# Fitting two helices to a PAS domain

A phenylalanine sits on a β-strand of our target, a PAS domain-containing protein from Pentapetalae, with a tyrosine, a valine and isoleucines nearby. Across this patch lies a 69-residue, two-helix minibinder.

Target: MKGQEAVHGSGKRLKCAKNVEQEQENEEEEGGEEEEEEEGSELPSKPGNFYYPMVPSAFVVSDALEPDFPIIYVNTVFENFTGYRADEVLGRNCRFLQYRDPRAQRRHPLVDPVVVSEIRRCLEEGFEFQGELLNFRKDGTPLVNRLRLAPIHDDDGTVTHIIGIQVFSEANIDLSRVSVSGF

Starting binder: SEEEELNKDFEMQLRKFIKHLDEKEESLDEIIEEEEDSGDEELIEVLEKMREALRRLIKSLRRFIERQR

Modelled complex:
């Protein structure tokens, strides 16, 4: 009744895609090696005077040649901050982040419609965008999305892709309890 | 400045994405070599078009980074 796990995980992968699978023994810690999310900025060497929080950026690529700008790539930071896995967002427009209830497919009333309209205009006309808007994690937690969008042009000047960078932070509002407390 | 940090992060994420695409292109080269003996001309054509699309995107991204100076 033993030794079945060690055999199961390695024998099938013998080499085609992953150069890591050359060793058949399953003692390798493949799940424990996390990629580092270096922001490229370094904190001052003298802590105690002030503190720069390092906020990792989410990264999204959308196809501009397909209707409605479907996502073709997201990084791990996007998955972690939004709570959506890549396989459930590929092929979708990013507007689902404006839904507090992901099944409702409905923009939350507090999402600024002027910002949404400007984002759409920039996507359709091939302009850069920078701004903030209210978004939501999959679990409904409100987020501030500090968004930058940039069009990528091919040799003919056609916009083929849209690159999106998002810096997410927790929104400072309890949506279920907002009673105009002066925020 | 905060804007300069965001611009550096933007470029870093683009360079990571380019590296990811380079790796996909290398994998695609290997797959195409493996399929050359299969005789499946439709599959090979699709794979070659995918490889060309990857190369064009990588070129466009590198040009974009250079123009951000």
């Amino acid at each position: 009744m033993k030794g079945q796990e060690a055999v199961h995980g390695s024998g099938k992968r013998l080499k085609c895609a992953k150069n890591v699978e050359q060793e058949q023994e399953n003692e390798e810690e493949e799940g424990g090696e996390e990629e580092e999310e270096e922001e490229g900025s370094e904190l001052p060497s003298k802590p105690g005077n002030f503190y720069y929080p390092m906020v990792p950026s989410a990264f999204v690529v959308s196809d501009a040649l397909e209707p409605d700008f479907p996502i073709i790539y997201v990084n791990t930071v996007f998955e972690n901050f939004t709570g959506y896995r890549a396989d459930e967002v590929l092929g979708r427009n990013c507007r689902f982040l404006q839904y507090r209830d992901p099944r409702a497919q409905r923009r939350h009333p507090l999402v600024d419609p002027v910002v949404v309209s400007e984002i759409r205009r920039c996507l359709e006309e091939g302009f850069e965008f920078q701004g903030e808007l209210l978004n939501f994690r999959k679990d409904g937690t409100p987020l501030v999305n500090r968004l930058r969008l940039a069009p990528i042009h091919d040799d003919d000047g056609t916009v083929t892709h849209i690159i999106g960078i998002q810096v997410f932070s927790e929104a400072n509002i309890d949506l279920s309890r907002v009673s105009v407390s002066g925020f | 400045s905060e804007e300069e940090e965001l611009n550096k992060d933007f470029e870093m994420q683009l360079r990571k994405f380019i590296k990811h695409l380079d790796e996909k292109e290398e994998s695609l080269d290997e797959i195409i070599e493996e399929e050359e003996d299969s005789g499946d001309e439709e599959l090979i054509e699709v794979l070659e078009k995918m490889r060309e699309a990857l190369r064009r995107l990588i070129k466009s991204l590198r040009r974009f980074i250079e123009r951000q100076r």

The structures here are modelled, so every effect on binding is a prediction, not a measurement. Each step mutates the working design, the best binder so far, and only an improvement replaces it.

## Step 1

Problem: Do E2D, Q13D, F17Y and S60D impair binding?

Solution: Yes, severely, by prediction; no reliable pose emerges. In the starting binder, Gln13 and Phe17 of helix 1 rest on target Phe59, Glu2 pairs with target Arg146, and Ser60 hydrogen-bonds to the backbone of target His153. Added charge and polarity plausibly disturb this face.

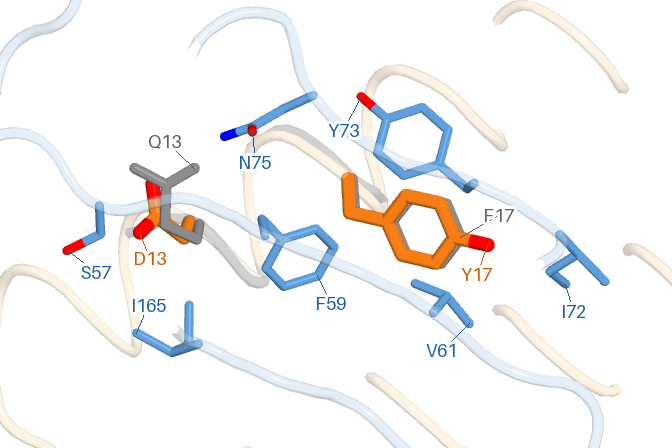
Q13D and F17Y on the earlier pose near target Phe59, Tyr73 and Asn75, with old side chains gray, new ones orange and target residues blue. In every panel, a dashed line is a polar contact in that particular model; the description keeps to bonds found in a majority of the models.

## Step 2

Problem: How do L6M, M12I, L14F and F64A affect the thermodynamic favourability of binding?

Solution: Predicted favourability falls sharply, and the binder docks differently. Its position 14 leaves target Phe59 and Ile163 for Leu43, while alanine at 64, in helix 2, loses target Ala150 and Ile152. Positions 6 and 12 had little contact to lose.

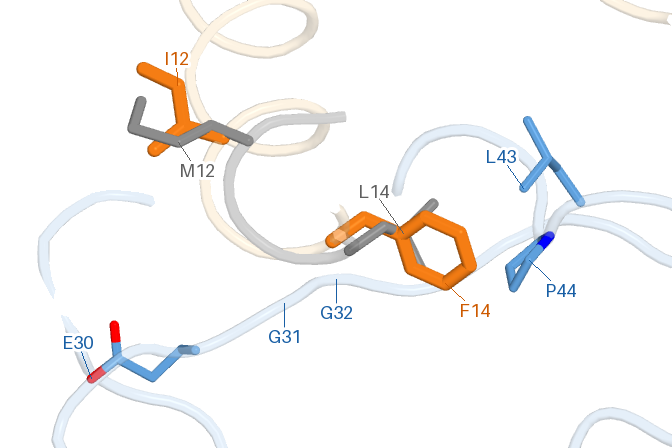
L14F and M12I in the new pose, with target Leu43 and Pro44.

## Step 3

Problem: Say we engineer in Q13W, F17Y, E30K and R56E. Gain, loss or no real change?

Solution: A large predicted loss, with no dependable pose. Tryptophan cannot simply copy Gln13's hydrogen bond to target Asn75, and R56E turns the salt-bridge partner of target Asp154 into a like charge. Either could contribute, as could F17Y.

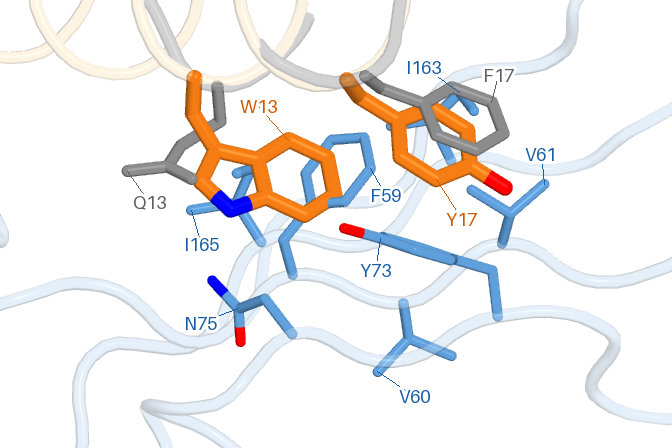
Q13W and F17Y on the earlier pose, near target Phe59, Val61 and Tyr73.

## Step 4

Problem: Do L14E and R63L weaken binding?

Solution: Yes, greatly, in the model. Binder Glu14 loses target Ile163 and brings charge against Phe59. Binder Leu63 gives up arginine's backbone hydrogen bonds to target His153 and Asp154 and its salt bridge with Asp155. Both swaps appear to mismatch their surroundings.

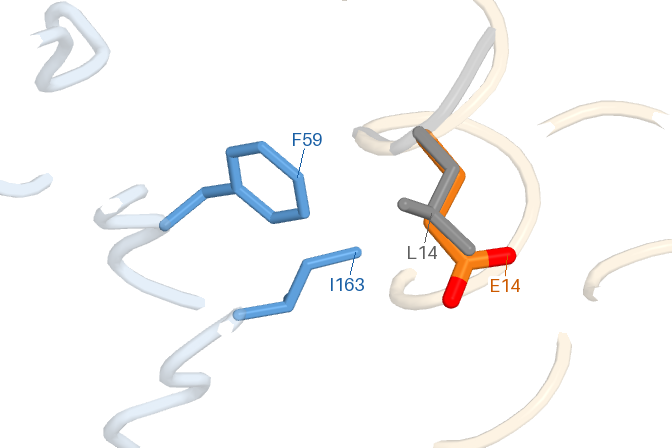
L14E in the new pose, beside target Phe59 and Ile163.

## Step 5

Problem: What do F10W, M12Y, D22N and E26R do to the favourability of binding?

Solution: Computed favourability rises, and this becomes the working design. Binder Trp10 keeps target Arg148, Ala150, Ile163 and Ile165 and adds Gly164, suggesting that the larger ring fills space above the glycine. Binder Tyr12 reaches target Glu38, positions 22 and 26 stay clear, and Arg56 loses its salt bridge. Tryptophan's own share is not isolated.

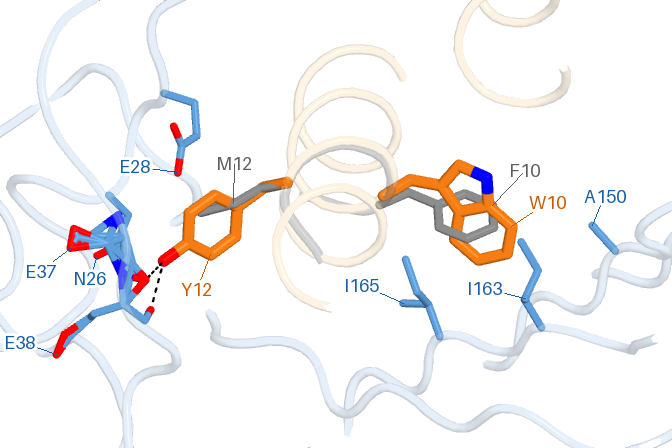
F10W and M12Y in the new pose, with target Glu38, Ala150, Ile163 and Ile165.

## Step 6

Problem: Suppose we introduce E3D, Y12Q, F17L and H20D. Gain, loss or neither?

Solution: A large predicted loss. Binder Leu17 retains target Phe59, Val61 and Tyr73 and adds Ile163, but the pose shifts. Binder Trp10 loses target Ile163 and Gly164, Gln12 misses Glu38, and Asp20 only grazes Tyr73. New contacts apparently fail to compensate.

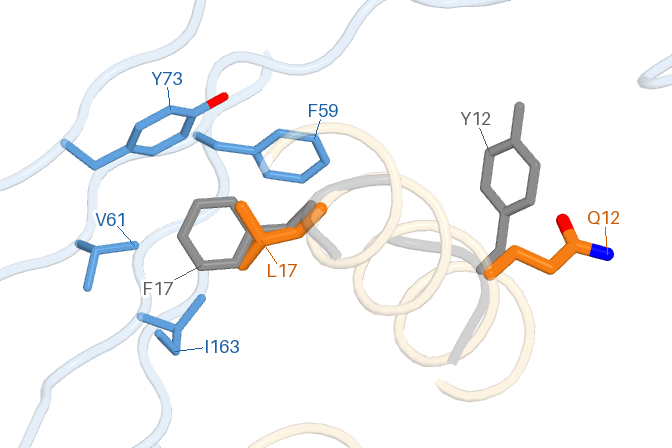
F17L and Y12Q in the new pose, with target Phe59, Val61, Tyr73 and Ile163.

## Step 7

Problem: Do K16R and F17L impair binding?

Solution: Yes, heavily, by prediction, leaving no credible pose. Binder position 16, previously against target Glu39, keeps its charge. Suspicion therefore falls on position 17, where leucine lacks a flat ring to set against target Phe59 and Tyr73.

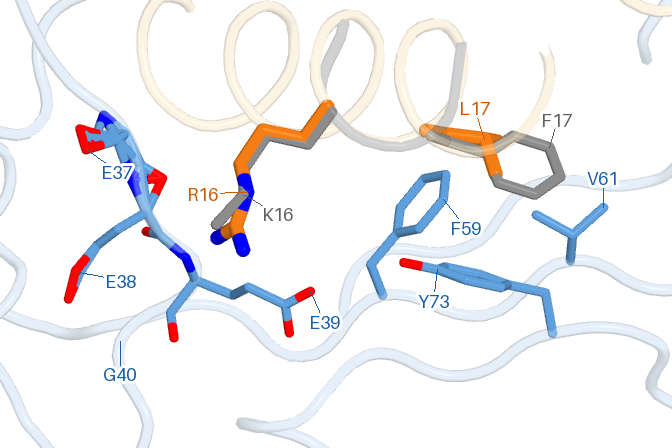
K16R and F17L on the earlier pose, near target Glu39, Phe59 and Tyr73.

## Step 8

Problem: How does favourability respond to N22M and F64L?

Solution: It drops steeply in the model. Binder Phe64 covered target Ala150, Ile152 and Ile163; leucine merely brushes Ile152, and Trp10 slips off target Gly164. Since position 22 makes no steady contact either way, the missing ring is the likelier cause.

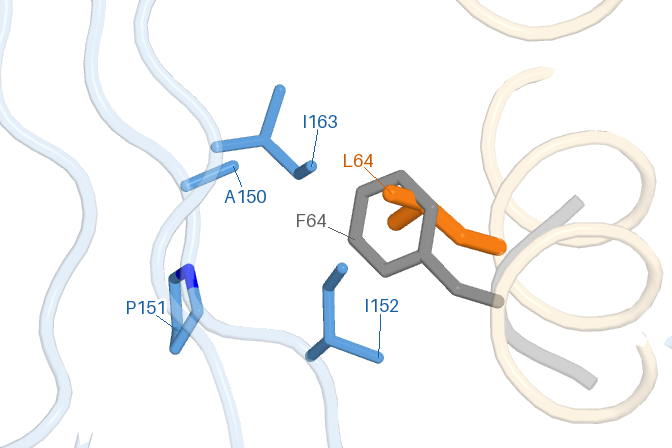
F64L beside target Ala150, Ile152 and Ile163.

## Step 9

Problem: Say we build in Y12L and L61F. Gain, loss or no real change?

Solution: A large predicted loss. Binder Phe61 keeps target Ile152 and adds His161 and Ile163, while Leu12 lets go of target Glu38. The contacts alone do not explain so steep a fall; extra bulk may displace the helices.

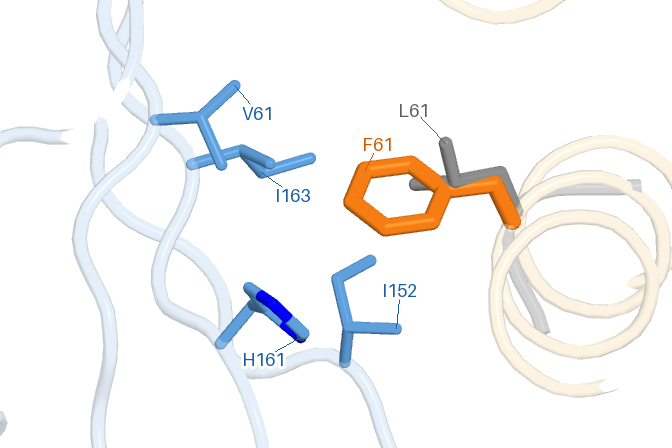
L61F among target Ile152, His161 and Ile163.

## Step 10

Problem: Do E2D, E3D, R15P and L61E harm binding?

Solution: Yes, the predicted harm is severe, and no pose is trustworthy. L61E places charge where leucine met target Ile152. Binder position 15 had no steady contact, but proline there could break helix 1.

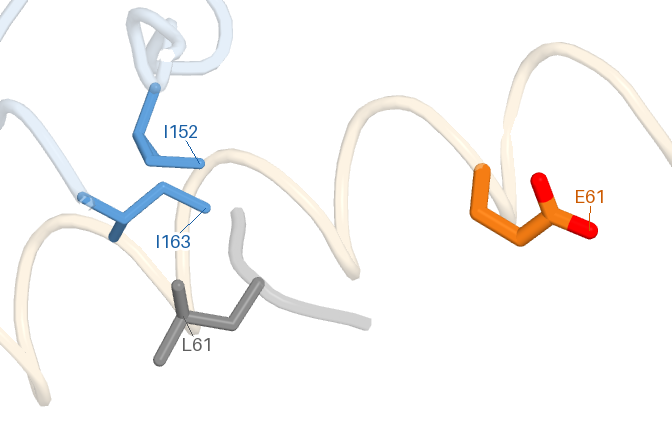
L61E on the earlier pose, near target Ile152 and Ile163.

## Step 11

Problem: How is the favourability of binding affected by F17L and K59F?

Solution: It plunges, by computation, with no settled pose. The binder loses both its ring against target Phe59, Val61 and Tyr73 and the salt bridge from its Lys59 to target Asp155. We cannot separate the effects.

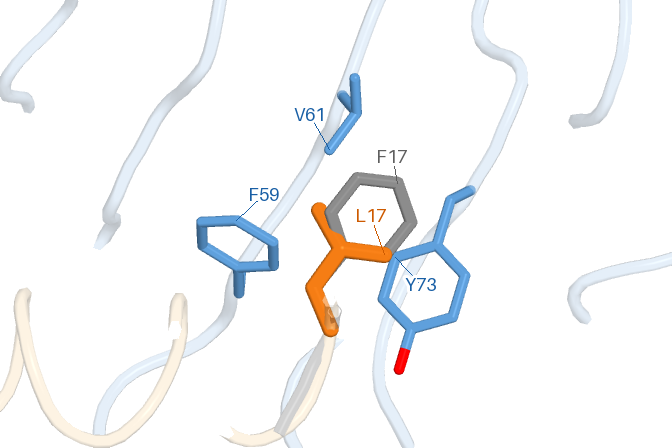
F17L on the earlier pose, beside target Phe59, Val61 and Tyr73.

## Step 12

Problem: Suppose we make E5D, N7H, Q13A and F64Y. Gain, loss or neither?

Solution: A large predicted loss. Binder Tyr64 gains a hydrogen bond to target Glu128 but leaves Ile163. Meanwhile the binder's His7 and Ala13 forfeit hydrogen bonds to target Arg148 and Asn75, respectively. The new bond seems a poor exchange.

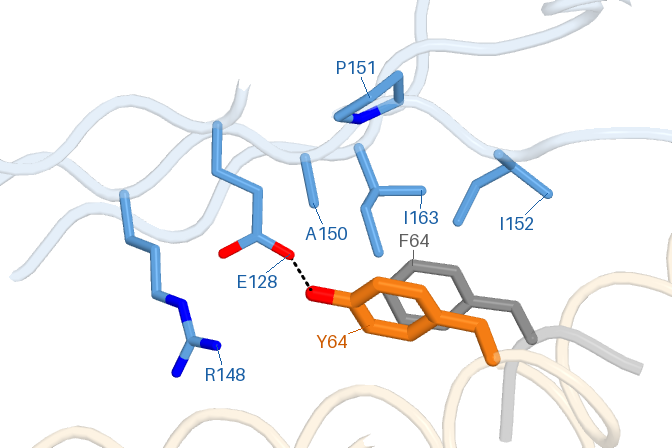
F64Y with target Glu128, Ala150, Ile152 and Ile163.

## Step 13

Problem: Do F17G, I18L, L57I and R63Y impair binding?

Solution: Yes, drastically, by prediction; the pose is uncertain. Glycine removes the binder's ring at 17 and tends to loosen helices, while tyrosine cannot reproduce Arg63's salt bridge with target Asp155. L57I, facing target His161, and I18L look milder.

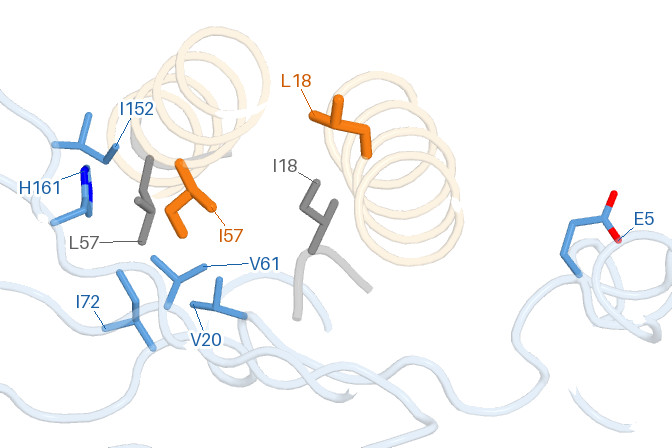
L57I and I18L, with target Val61, Ile152 and His161.

## Step 14

Problem: What happens to favourability with E3H and D9T?

Solution: Predicted favourability hardly moves, so the working design stays. Binder Thr9 trades aspartate's hydrogen bond to target Ser57 for glancing contacts with Val55, Ser57 and Ile165, and position 3 still skims target Gln130. That hydrogen bond appears dispensable.

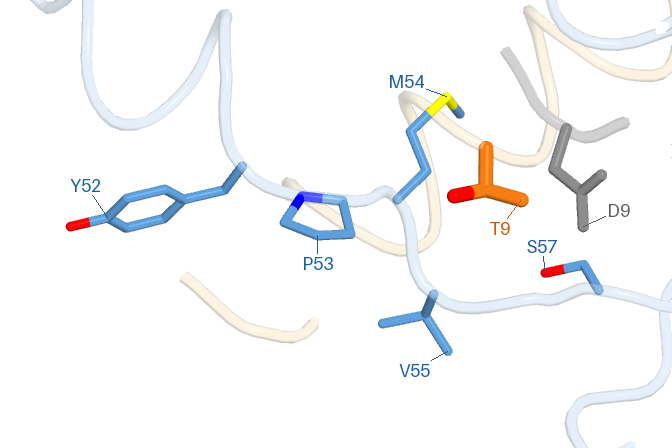
D9T near target Tyr52, Val55 and Ser57.

## Step 15

Problem: Say we engineer in W10G, F17V, H20V and F64E. Gain, loss or no real change?

Solution: A large predicted loss, without a convincing pose. These mutations strip the binder of rings that covered target Ile165, Phe59, Tyr73 and Ile152, probably leaving too little surface to pack.

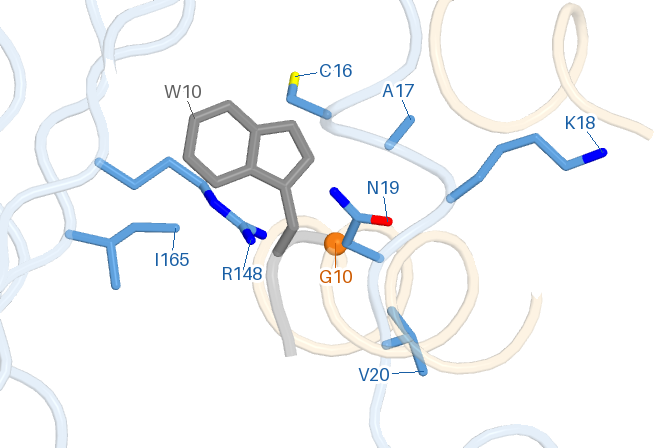
W10G with target Arg148 and Ile165.

## Step 16

Problem: Do D9V and Q13H impair binding?

Solution: No, predicted binding improves, and this becomes the working design. Binder Val9 packs against target Tyr52 and Ile165. Binder His13 keeps target Phe59 and Ile165 and hydrogen-bonds to Ser57 instead of Asn75, taking over Asp9's former partner. The pair may divide the packing and bonding more effectively, although binder Glu2 loses its salt bridge with target Arg146.

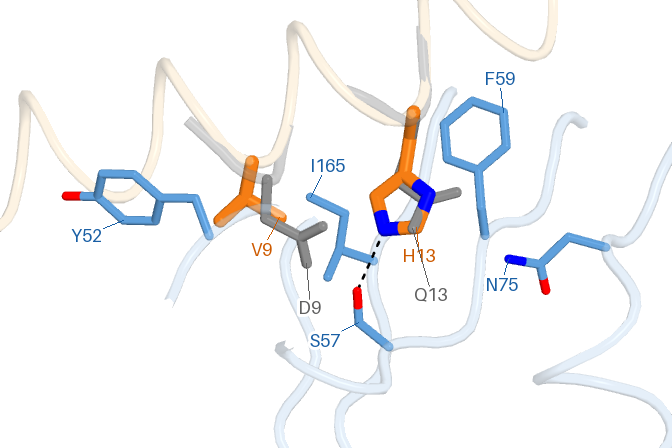
Q13H and D9V in the new pose, with target Tyr52, Ser57, Phe59 and Ile165.

## Step 17

Problem: How do E5I and H13M affect the favourability of binding?

Solution: Computed favourability declines. Binder position 5 lies against target Tyr52 either way. Binder Met13 still touches target Ser57 and Phe59 but loses the hydrogen bond and Ile165, which probably accounts for the decline.

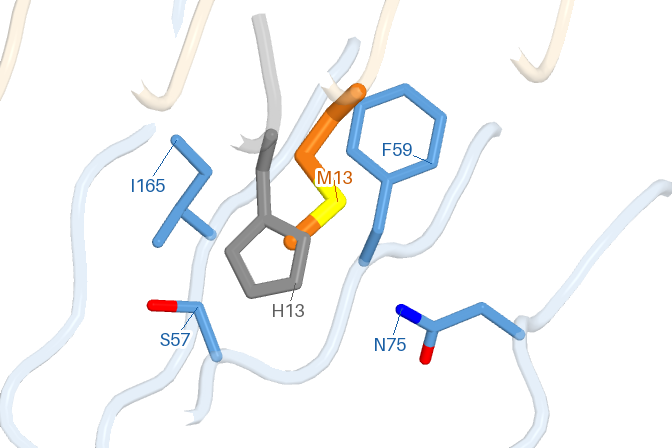
H13M among target Ser57, Phe59 and Ile165.

## What this target wants

The best design comes from step 16. It carries D9V, F10W, M12Y, Q13H, D22N and E26R, and is predicted to bind far better than the start, with a confidently modelled interface.

Final binder: SEEEELNKVWEYHLRKFIKHLNEKERSLDEIIEEEEDSGDEELIEVLEKMREALRRLIKSLRRFIERQR

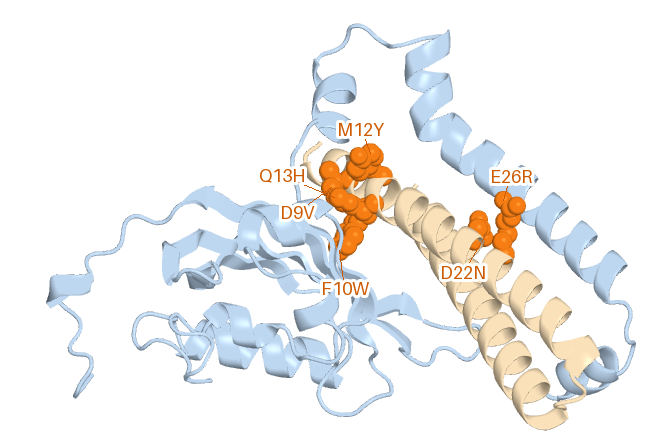
The final complex, with the target pale blue, the binder pale orange and side chains that differ from the start as orange spheres.

The predictions favor aromatic rings against the target's strands: binder Trp10 over Ala150 and Ile163 through Ile165, Phe17 against Phe59, Val61 and Tyr73, and Phe64 on Ala150, Ile152 and Ile163. Leucines suit binder positions 14 and 61, where variants with a ring or a charge fare poorly.

At the edges, they favor a small hydrophobic residue at binder position 9 beside target Tyr52, paired with a histidine at 13 that both packs and hydrogen-bonds to target Ser57. The binder's Ser60, Lys59 and Arg63 offer backbone hydrogen bonds and positive charge to target His153 through Asp155.

Because mutations always come in groups, each preference is an inference. Still, the predictions argue against shrinking or hydroxylating the binder's phenylalanines, putting acids on the hydrophobic patch, or removing the positive charges facing target Asp155.